Mutational analysis of a minibinder against a bacterial DUF433 domain-containing protein

The target was a bacterial DUF433 domain-containing protein.

Target sequence: MAPPIGVVHSDPDILGGTPVFVGTRVPVKSLFDYLEGGDTLDEFLTQFPSVKREQAVAGLELARDTVLARARHPSGAAGMVSASG

Starting binder sequence: MSKEEKKLAKELLKKLKNGKDYKKFIEIAKKEVDKYAKKISKKLLRILRGHIEFASDLLALIDSKSKKSIKDSLKELKIQAIIVYIFLEKIKAA

Predicted structure:
Amino acid sequence: MAPPIGVVHSDPDILGGTPVFVGTRVPVKSLFDYLEGGDTLDEFLTQFPSVKREQAVAGLELARDTVLARARHPSGAAGMVSASG
Amino acid sequence: MSKEEKKLAKELLKKLKNGKDYKKFIEIAKKEVDKYAKKISKKLLRILRGHIEFASDLLALIDSKSKKSIKDSLKELKIQAIIVYIFLEKIKAA
């Protein structure tokens, strides 16, 4: 099915194609830098106020699902190659 | 933001009036981060460099883009410059 349009995307006209939260110019990686640094989601949202909480949570849910799907296919080299799933 | 952080933001914004000011600020910030890299945690260093990279990308896009997208990028660049400045001032004071 078509992915939710309001989470993340790349647009060559926004930050040279750097993946951002839709409707913002905030790089998706910045959310993860904050969390990896030991900061809260609330702190990230304070520093990047154009990102809505719902978008940040949806981004985390996408990452969670991707990691879980990857872990459920531990023996599959095809699971390591994104081209065919 | 704390009272001190609001004061730092006001000080910075007095100095940043045009694109040249932002470009110079970002160049200096990159050098300052490198100067203090050994004094701060690797996690803080990564966060700070992320803000600087974001600000640098915003400035590069502003230099090359149409009027339509410039206003939003300038607003975000201002926010990012303030954040970077506050981080650096705290590091210098530590």
């Amino acid at each position: 099915m078509a992915p939710p349009i309001g989470v993340v995307h790349s647009d060559p006209d926004i930050l040279g194609g750097t993946p951002v939260f839709v409707g913002t110019r905030v790089p998706v990686k910045s959310l993860f830098d904050y969390l990896e640094g030991g900061d809260t989601l609330d702190e990230f949202l304070t520093q990047f106020p154009s990102v809505k909480r719902e978008q940040a949570v949806a981004g985390l849910e996408l990452a969670r699902d991707t990691v879980l799907a990857r872990a459920r296919h531990p023996s599959g080299a095809a699971g390591m190659v994104s081209a065919s799933g | 933001m704390s009272k001190e952080e609001k004061k730092l933001a006001k000080e910075l914004l007095k100095k940043l009036k045009n694109g040249k000011d932002y470009k110079k600020f970002i160049e200096i910030a990159k050098k300052e981060v490198d100067k203090y890299a050994k004094k701060i945690s690797k996690k803080l260093l990564r966060i700070l460099r992320g803000h600087i990279e974001f600000a640098s990308d915003l400035l590069a896009l502003i230099d090359s883009k149409s009027k339509k997208s410039i206003k939003d990028s300038l607003k975000e660049l201002k926010i990012q410059a303030i954040i970077v400045y506050i981080f650096l001032e705290k590091i210098k004071a530590a």

All structures and binding outcomes below came from computational prediction, and none was measured experimentally.

S69N changed a loop serine in the starting binder, which could not be placed reliably on the target. With this mutation, the predicted verdict for binding was improvement, and the variant became the working design. Asn69 made no consistent contact with the target, so any benefit was presumably indirect, perhaps through the shape of the loop.

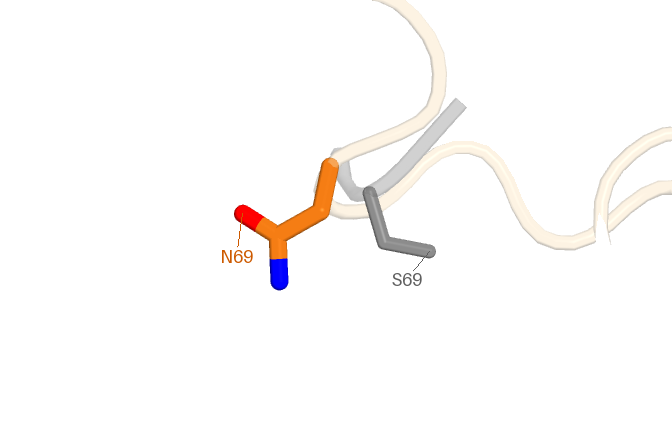
S69N, with the old binder overlaid on the new pose and no target residue near enough to draw; close-ups show old side chains in gray, new ones in orange and target residues in blue. These views use one predicted model apiece and draw its polar contacts as dashes; the text goes by what most predictions agree on, which may be fewer bonds.

L61D+D72M+S73D replaced Leu61 in helix 3, which lay against target Arg25, and two helix 4 residues that had no consistent contacts. Predicted binding was stronger than that of the working design, and all three mutations were kept. The binder shifted on the target. Asp61 contacted target Leu15 and hydrogen-bonded to its backbone, Met72 lay along Gly23, Thr24 and Arg25, and Asp73 formed a salt bridge with Arg25. Binder Lys43 also traded target Glu36 for a salt bridge with Asp39. Charge pairing plausibly helped, but the gain could not be assigned to any single mutation.

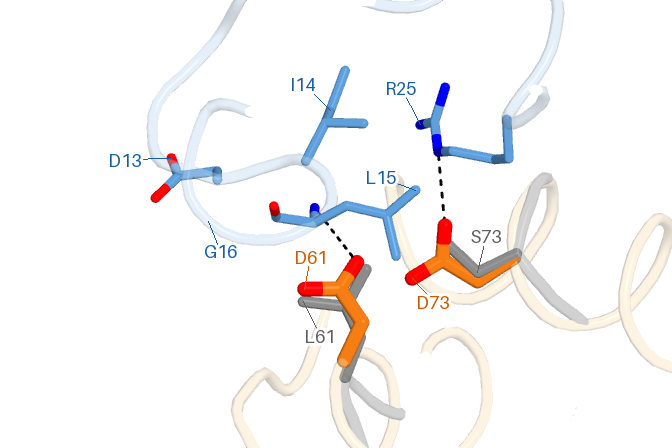
L61D and S73D near target Leu15 and Arg25, with the old binder overlaid on the new pose.

H51R altered a helix 3 histidine that hydrogen-bonded to target Tyr34 and rested against Gln47 and Phe48. Carrying it, the binder was predicted to attach far less firmly, and His51 was retained. Arg51 hydrogen-bonded to Gln47 but lost both aromatic neighbors, suggesting that a long, charged side chain fitted poorly between them.

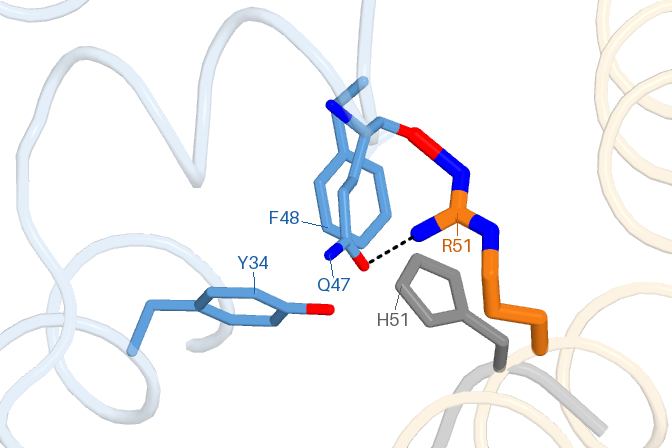
H51R with target Tyr34, Gln47 and Phe48.

I47N replaced a helix 3 isoleucine in contact with target Tyr34. The computed result was an improvement in binding, and the variant became the working design. Asn47 kept the Tyr34 contact and added a hydrogen bond to target Asp39, although binder Met72 lost touch with Gly23 and Thr24. A small amide probably suited a site bordered by both an aromatic ring and a carboxylate.

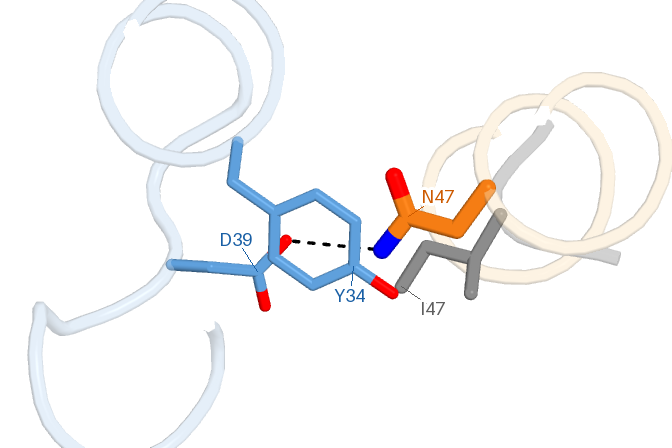
I47N with target Tyr34 and Asp39.

F87Y added a hydroxyl to a helix 4 phenylalanine that leaned on target Gln47. This variant's modelled binding was weaker than that of the working design, and it was dropped. Tyr87 preserved the contact and gained a hydrogen bond to Gln47, so the contacts did not explain the decline.

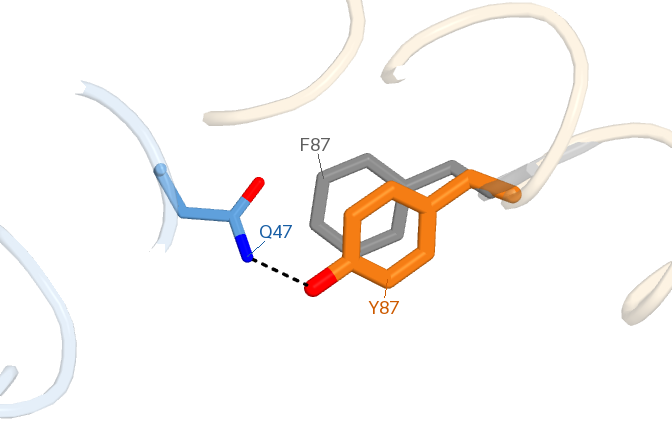
F87Y with target Gln47.

H51L returned to the binder histidine that hydrogen-bonded to target Tyr34 and touched Tyr34, Gln47 and Phe48. With leucine there, the binder was expected to attach about as firmly, and the working design was left unchanged. Leu51 lost Tyr34 but stayed against Gln47 and Phe48. Together with the arginine result, this suggested that a compact side chain reaching Phe48 mattered more than the hydrogen bond.

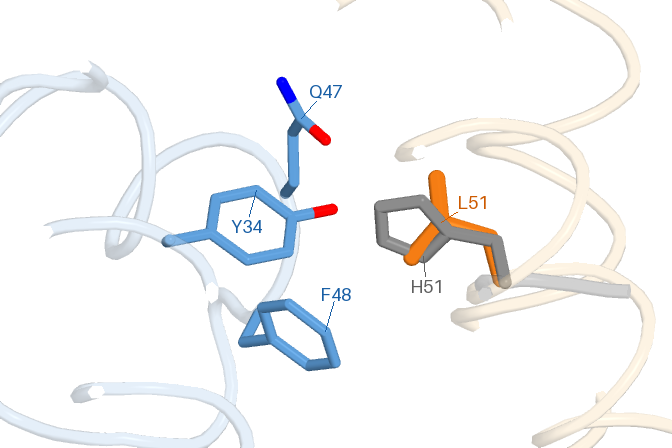
H51L with target Tyr34, Gln47 and Phe48.

I79W enlarged a helix 4 residue that sat against target Pro49. The predicted effect on binding was impairment, so Ile79 stayed. Trp79 still touched Pro49, but contacts between binder Leu58 and target Leu15, and between binder Glu76 and target Val26, disappeared. The bulky indole may have nudged the binder away from these neighbors.

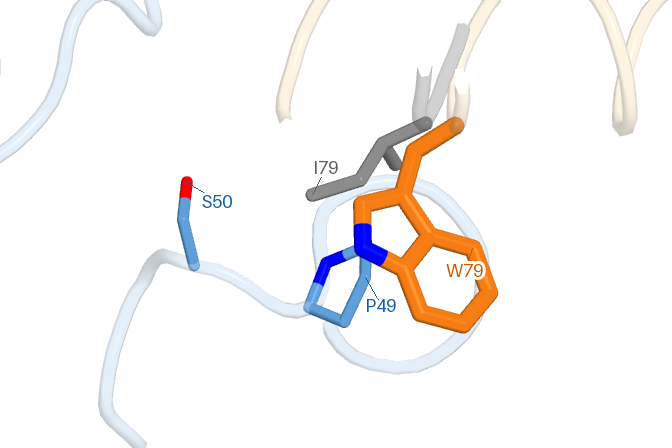
I79W with target Pro49 and Ser50.

E76D shortened a helix 4 glutamate that touched target Val26 and hydrogen-bonded to Ser50. Computed binding was weaker than that of the working design, and the mutation was discarded. Asp76 kept the Ser50 bond and made another to the backbone of Arg25, but no longer reached Val26. Binder Lys65 also came close to the similarly charged Arg25. Since the charge at position 76 was unchanged, glutamate's extra length was the likely advantage.

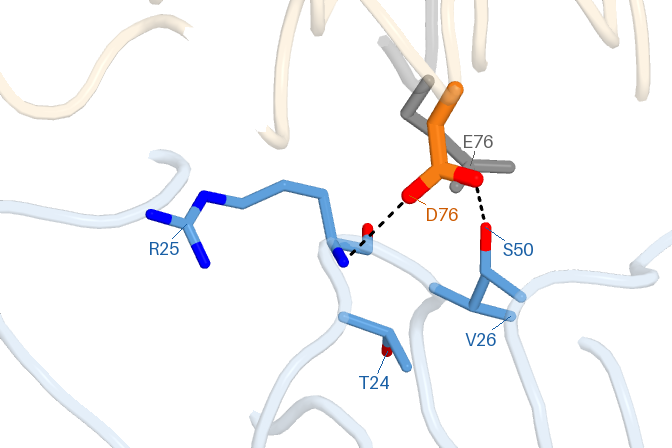
E76D with target Arg25, Val26 and Ser50.

Q80K changed a helix 4 glutamine that only grazed target Gln47 and Phe48. The binder carrying it was predicted to hold with roughly equal firmness, and it was not adopted. Lys80 hydrogen-bonded to the Gln47 backbone and contacted Phe48, while binder Lys43 gained a salt bridge with target Glu43. Lost contacts with target Asp13 and Val26 may have offset these gains.

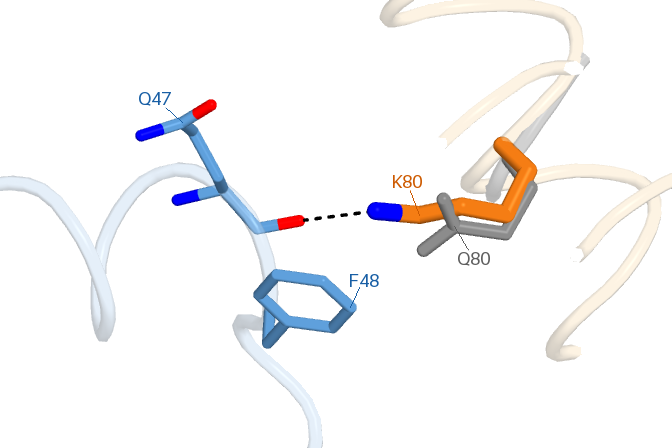
Q80K with target Gln47 and Phe48.

N47Y replaced the helix 3 asparagine that touched target Tyr34 and hydrogen-bonded to Asp39. The prediction was impaired binding, and Asn47 remained. Tyr47 preserved both interactions and also reached target Gln47, but binder Lys43, Leu58 and Lys65 lost close contacts with Asp39, Leu15 and Asp13, respectively. A hydrogen bond was apparently not enough when the group supplying it was this large.

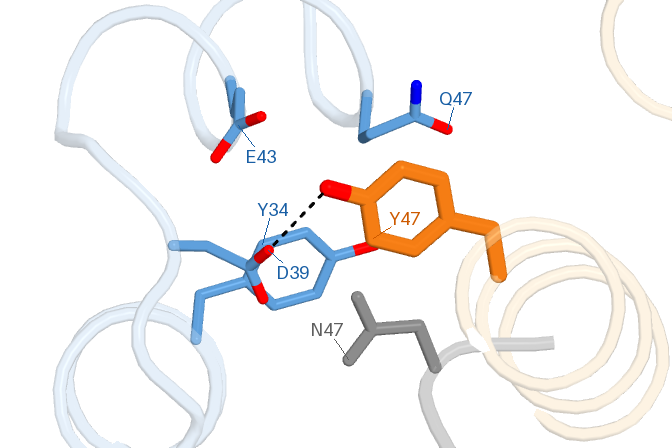
N47Y with target Tyr34, Asp39 and Gln47.

L58P substituted a helix 3 leucine lying against target Leu15 and Arg25. The variant's predicted binding was far weaker than that of the working design, and it was rejected. No reliable binding position was found. Proline lacks a backbone amide hydrogen, and it probably distorted a helix that supplied much of the interface.

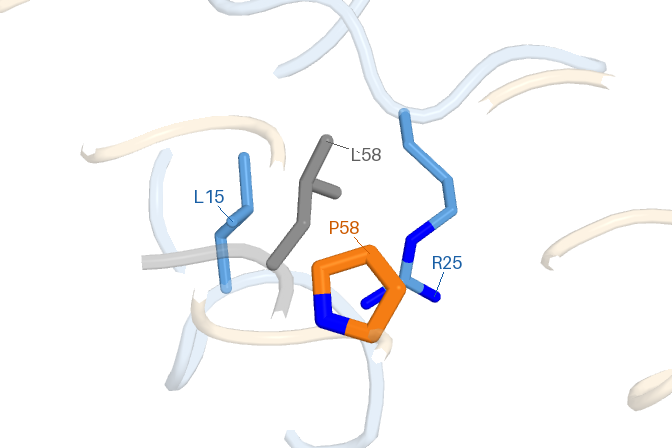
L58P with target Leu15 and Arg25.

D61K reversed the charge of the helix 3 aspartate that contacted target Leu15 and hydrogen-bonded to its backbone. With this mutation, the binder was modelled as attaching much less firmly, and Asp61 was kept. Lys61 still touched Leu15 but bonded to the backbone of target Asp13 instead, while binder Lys65 lost its own bond there. A carboxylate can accept a hydrogen bond from a backbone amide and lysine cannot, which plausibly accounted for the loss.

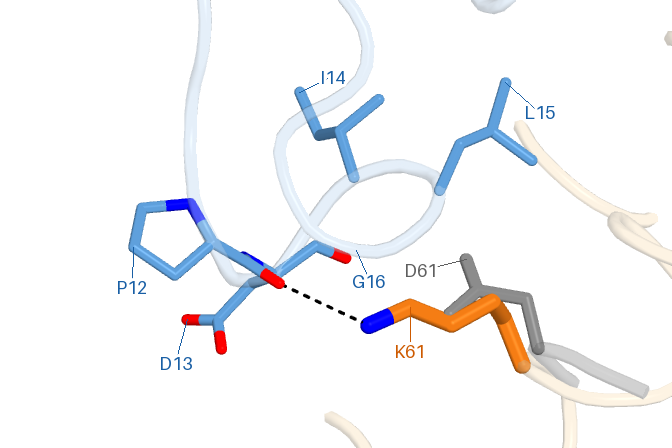
D61K with target Asp13, Ile14 and Leu15.

N47V put a small hydrophobic residue in place of the binder asparagine that bridged target Tyr34 and Asp39. The computed verdict was weaker binding, so the variant was set aside. Val47 kept the Tyr34 contact but could not hydrogen-bond to Asp39. With isoleucine and tyrosine also inferior, this position appeared to need a side chain that was both small and polar.

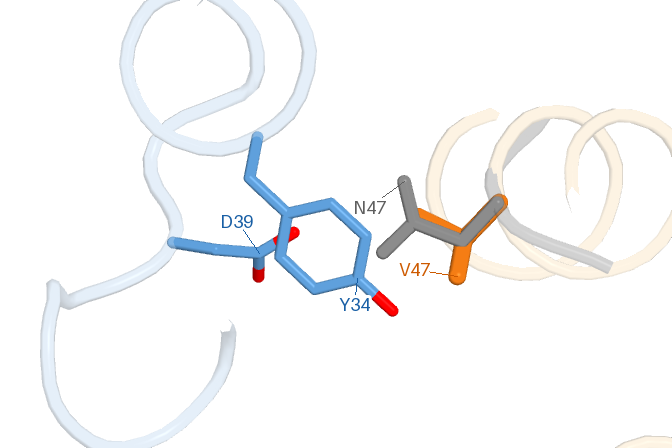
N47V with target Tyr34 and Asp39.

D57F replaced a helix 3 aspartate that made only slight contact with target Leu15. Binding was predicted to be stronger than that of the working design, and the mutation was carried forward. Phe57 settled against Leu15, probably covering that hydrophobic side chain better than a carboxylate could. Binder Leu58 loosened its contacts with Leu15 and Arg25, while Lys43 gained a salt bridge with target Glu43 and Asn47 gained a backbone hydrogen bond with Tyr34.

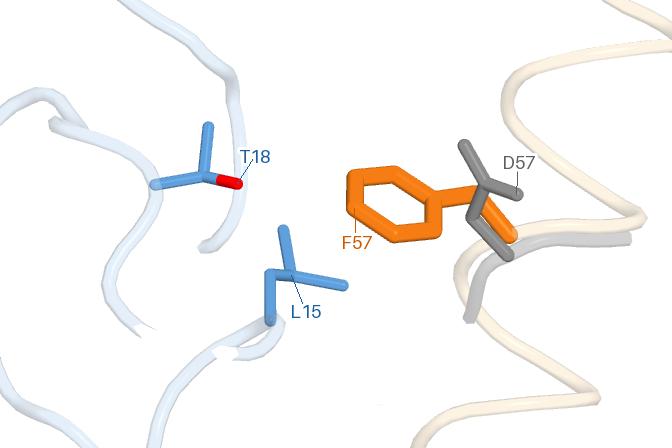
D57F with target Leu15 and Thr18.

K43Y removed a helix 3 lysine that touched target Gly38 and formed salt bridges with Asp39 and Glu43. The resulting binder was expected to attach far less firmly and was discarded. Tyr43 touched only Gly37, and binder Asn47 and His51 lost their backbone hydrogen bonds with Tyr34. Pairing a positive charge with this acidic patch seemed to anchor that end of the helix.

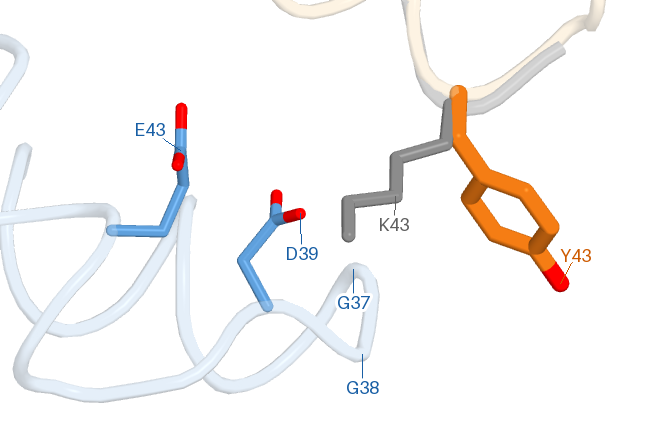
K43Y with target Gly37, Gly38, Asp39 and Glu43.

D73S restored the original serine in helix 4, where aspartate had rested against target Arg25 and formed a salt bridge with it. The predicted outcome was a large impairment, and Asp73 was retained. Ser73 scarcely reached Arg25, and distant hydrogen bonds from binder Asn47 and His51 were also lost. This reversion isolated one of the three mutations adopted together earlier and indicated that its salt bridge helped hold the working design in place.

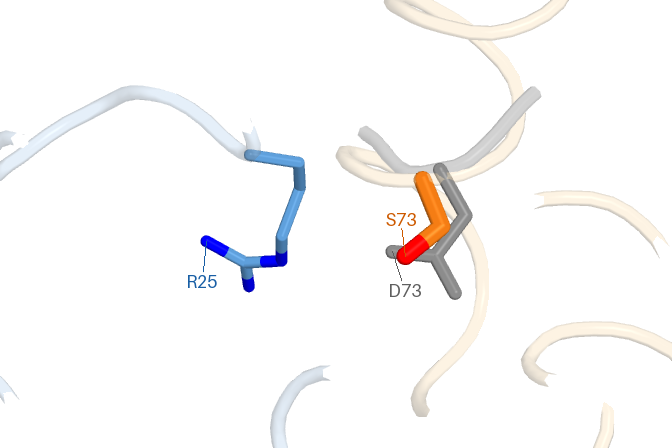
D73S with target Arg25.

L58Y enlarged the helix 3 leucine, which by then only brushed target Leu15 and Arg25. Modelled binding was far weaker than that of the working design, so Leu58 stayed. As with proline, the binder could not be placed reliably. Despite its sparse contacts, leucine may have filled a confined space that tolerated neither a distorted backbone nor a large polar ring.

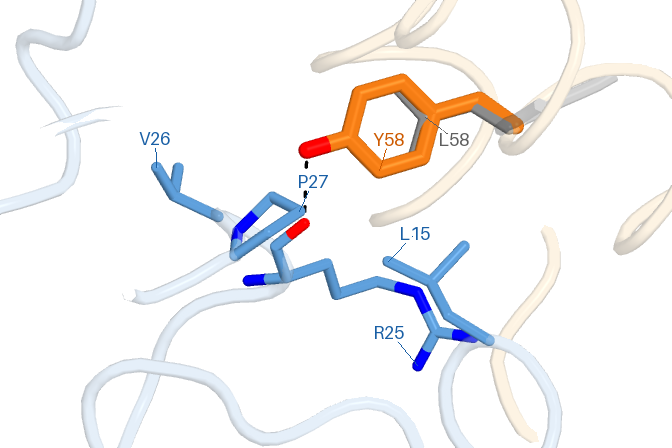
L58Y with target Leu15, Arg25, Val26 and Pro27.

K67I+D73Y+E76A changed a loop lysine without consistent target contacts and two acidic residues of helix 4. Asp73 had paired with target Arg25, while Glu76 had touched Arg25 and Val26 and hydrogen-bonded to Ser50. Carrying these mutations, the binder was predicted to attach much less firmly, and none was kept. No dependable binding position emerged. Removing both carboxylates near Arg25 was a likely cause, consistent with D73S, although the individual effects could not be separated.

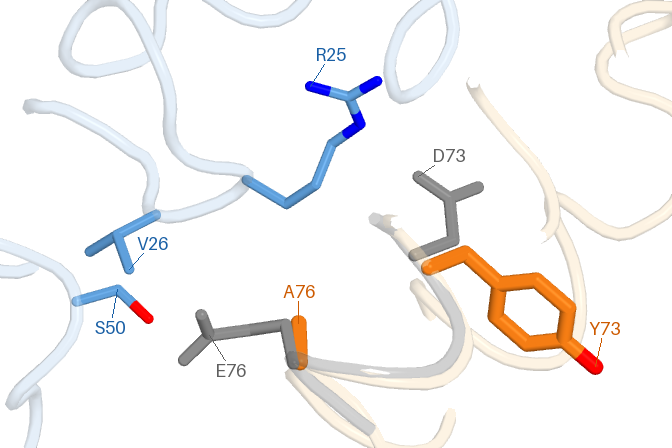
E76A and D73Y near target Arg25, Val26 and Ser50, with the variant overlaid on the earlier design's pose.

F54E replaced a helix 3 phenylalanine nestled among target Arg25, Val26, Pro27 and Phe48. The computed verdict was severely impaired binding, and Phe54 was retained. Glu54 touched only Pro27 and formed no salt bridge with Arg25. The mutation probably left a largely hydrophobic site underfilled while placing an unpaired charge in it.

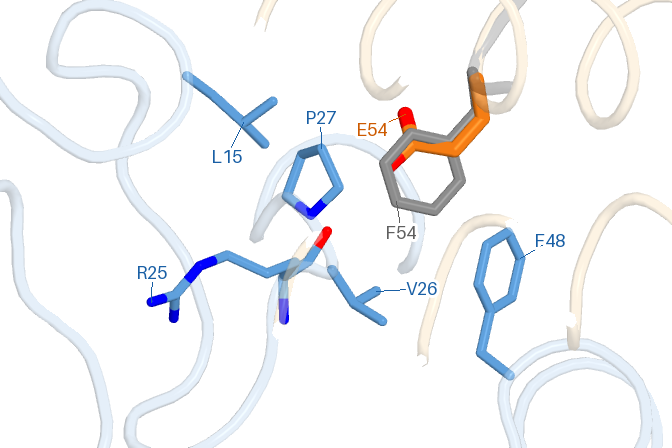
F54E with target Arg25, Val26, Pro27 and Phe48.

The best design overall carried I47N+D57F+L61D+S69N+D72M+S73D. It had a confidently modelled interface, and its predicted binding was far better than that of the starting binder.

Final binder sequence: MSKEEKKLAKELLKKLKNGKDYKKFIEIAKKEVDKYAKKISKKLLRNLRGHIEFASFLLADIDSKSKKNIKMDLKELKIQAIIVYIFLEKIKAA

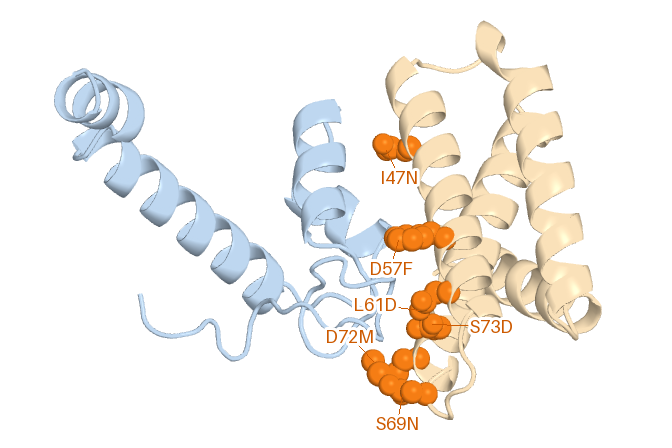
The final complex, with the target in pale blue, the binder in pale orange and side chains that differ from the start as orange spheres.

Overall, the predictions favored a binder that met this target with a hydrophobic center flanked by matched charges. On helix 3, they favored Phe54 against target Val26, Pro27 and Phe48, Phe57 against Leu15, and leucine at position 58. Lys43 paired with target Asp39 and Glu43, the small, polar Asn47 linked Tyr34 and Asp39, and Asp61 bonded to the Leu15 backbone. Position 51 accepted histidine or leucine beside target Phe48. On helix 4, they favored Asp73 opposite target Arg25 and a full-length glutamate at position 76 for Val26 and Ser50, with Ile79 against Pro49 and Phe87 against Gln47. Met72 also contacted the target but was never tested alone, and position 80 tolerated glutamine or lysine.

The predictions disfavored losing the charges at binder positions 43 and 73, reversing the charge at 61, introducing glutamate at 54 or arginine at 51, and placing proline at 58. Larger aromatic residues at 47, 58 and 79 were also unfavorable, and an added hydrogen bond did not by itself ensure better predicted binding.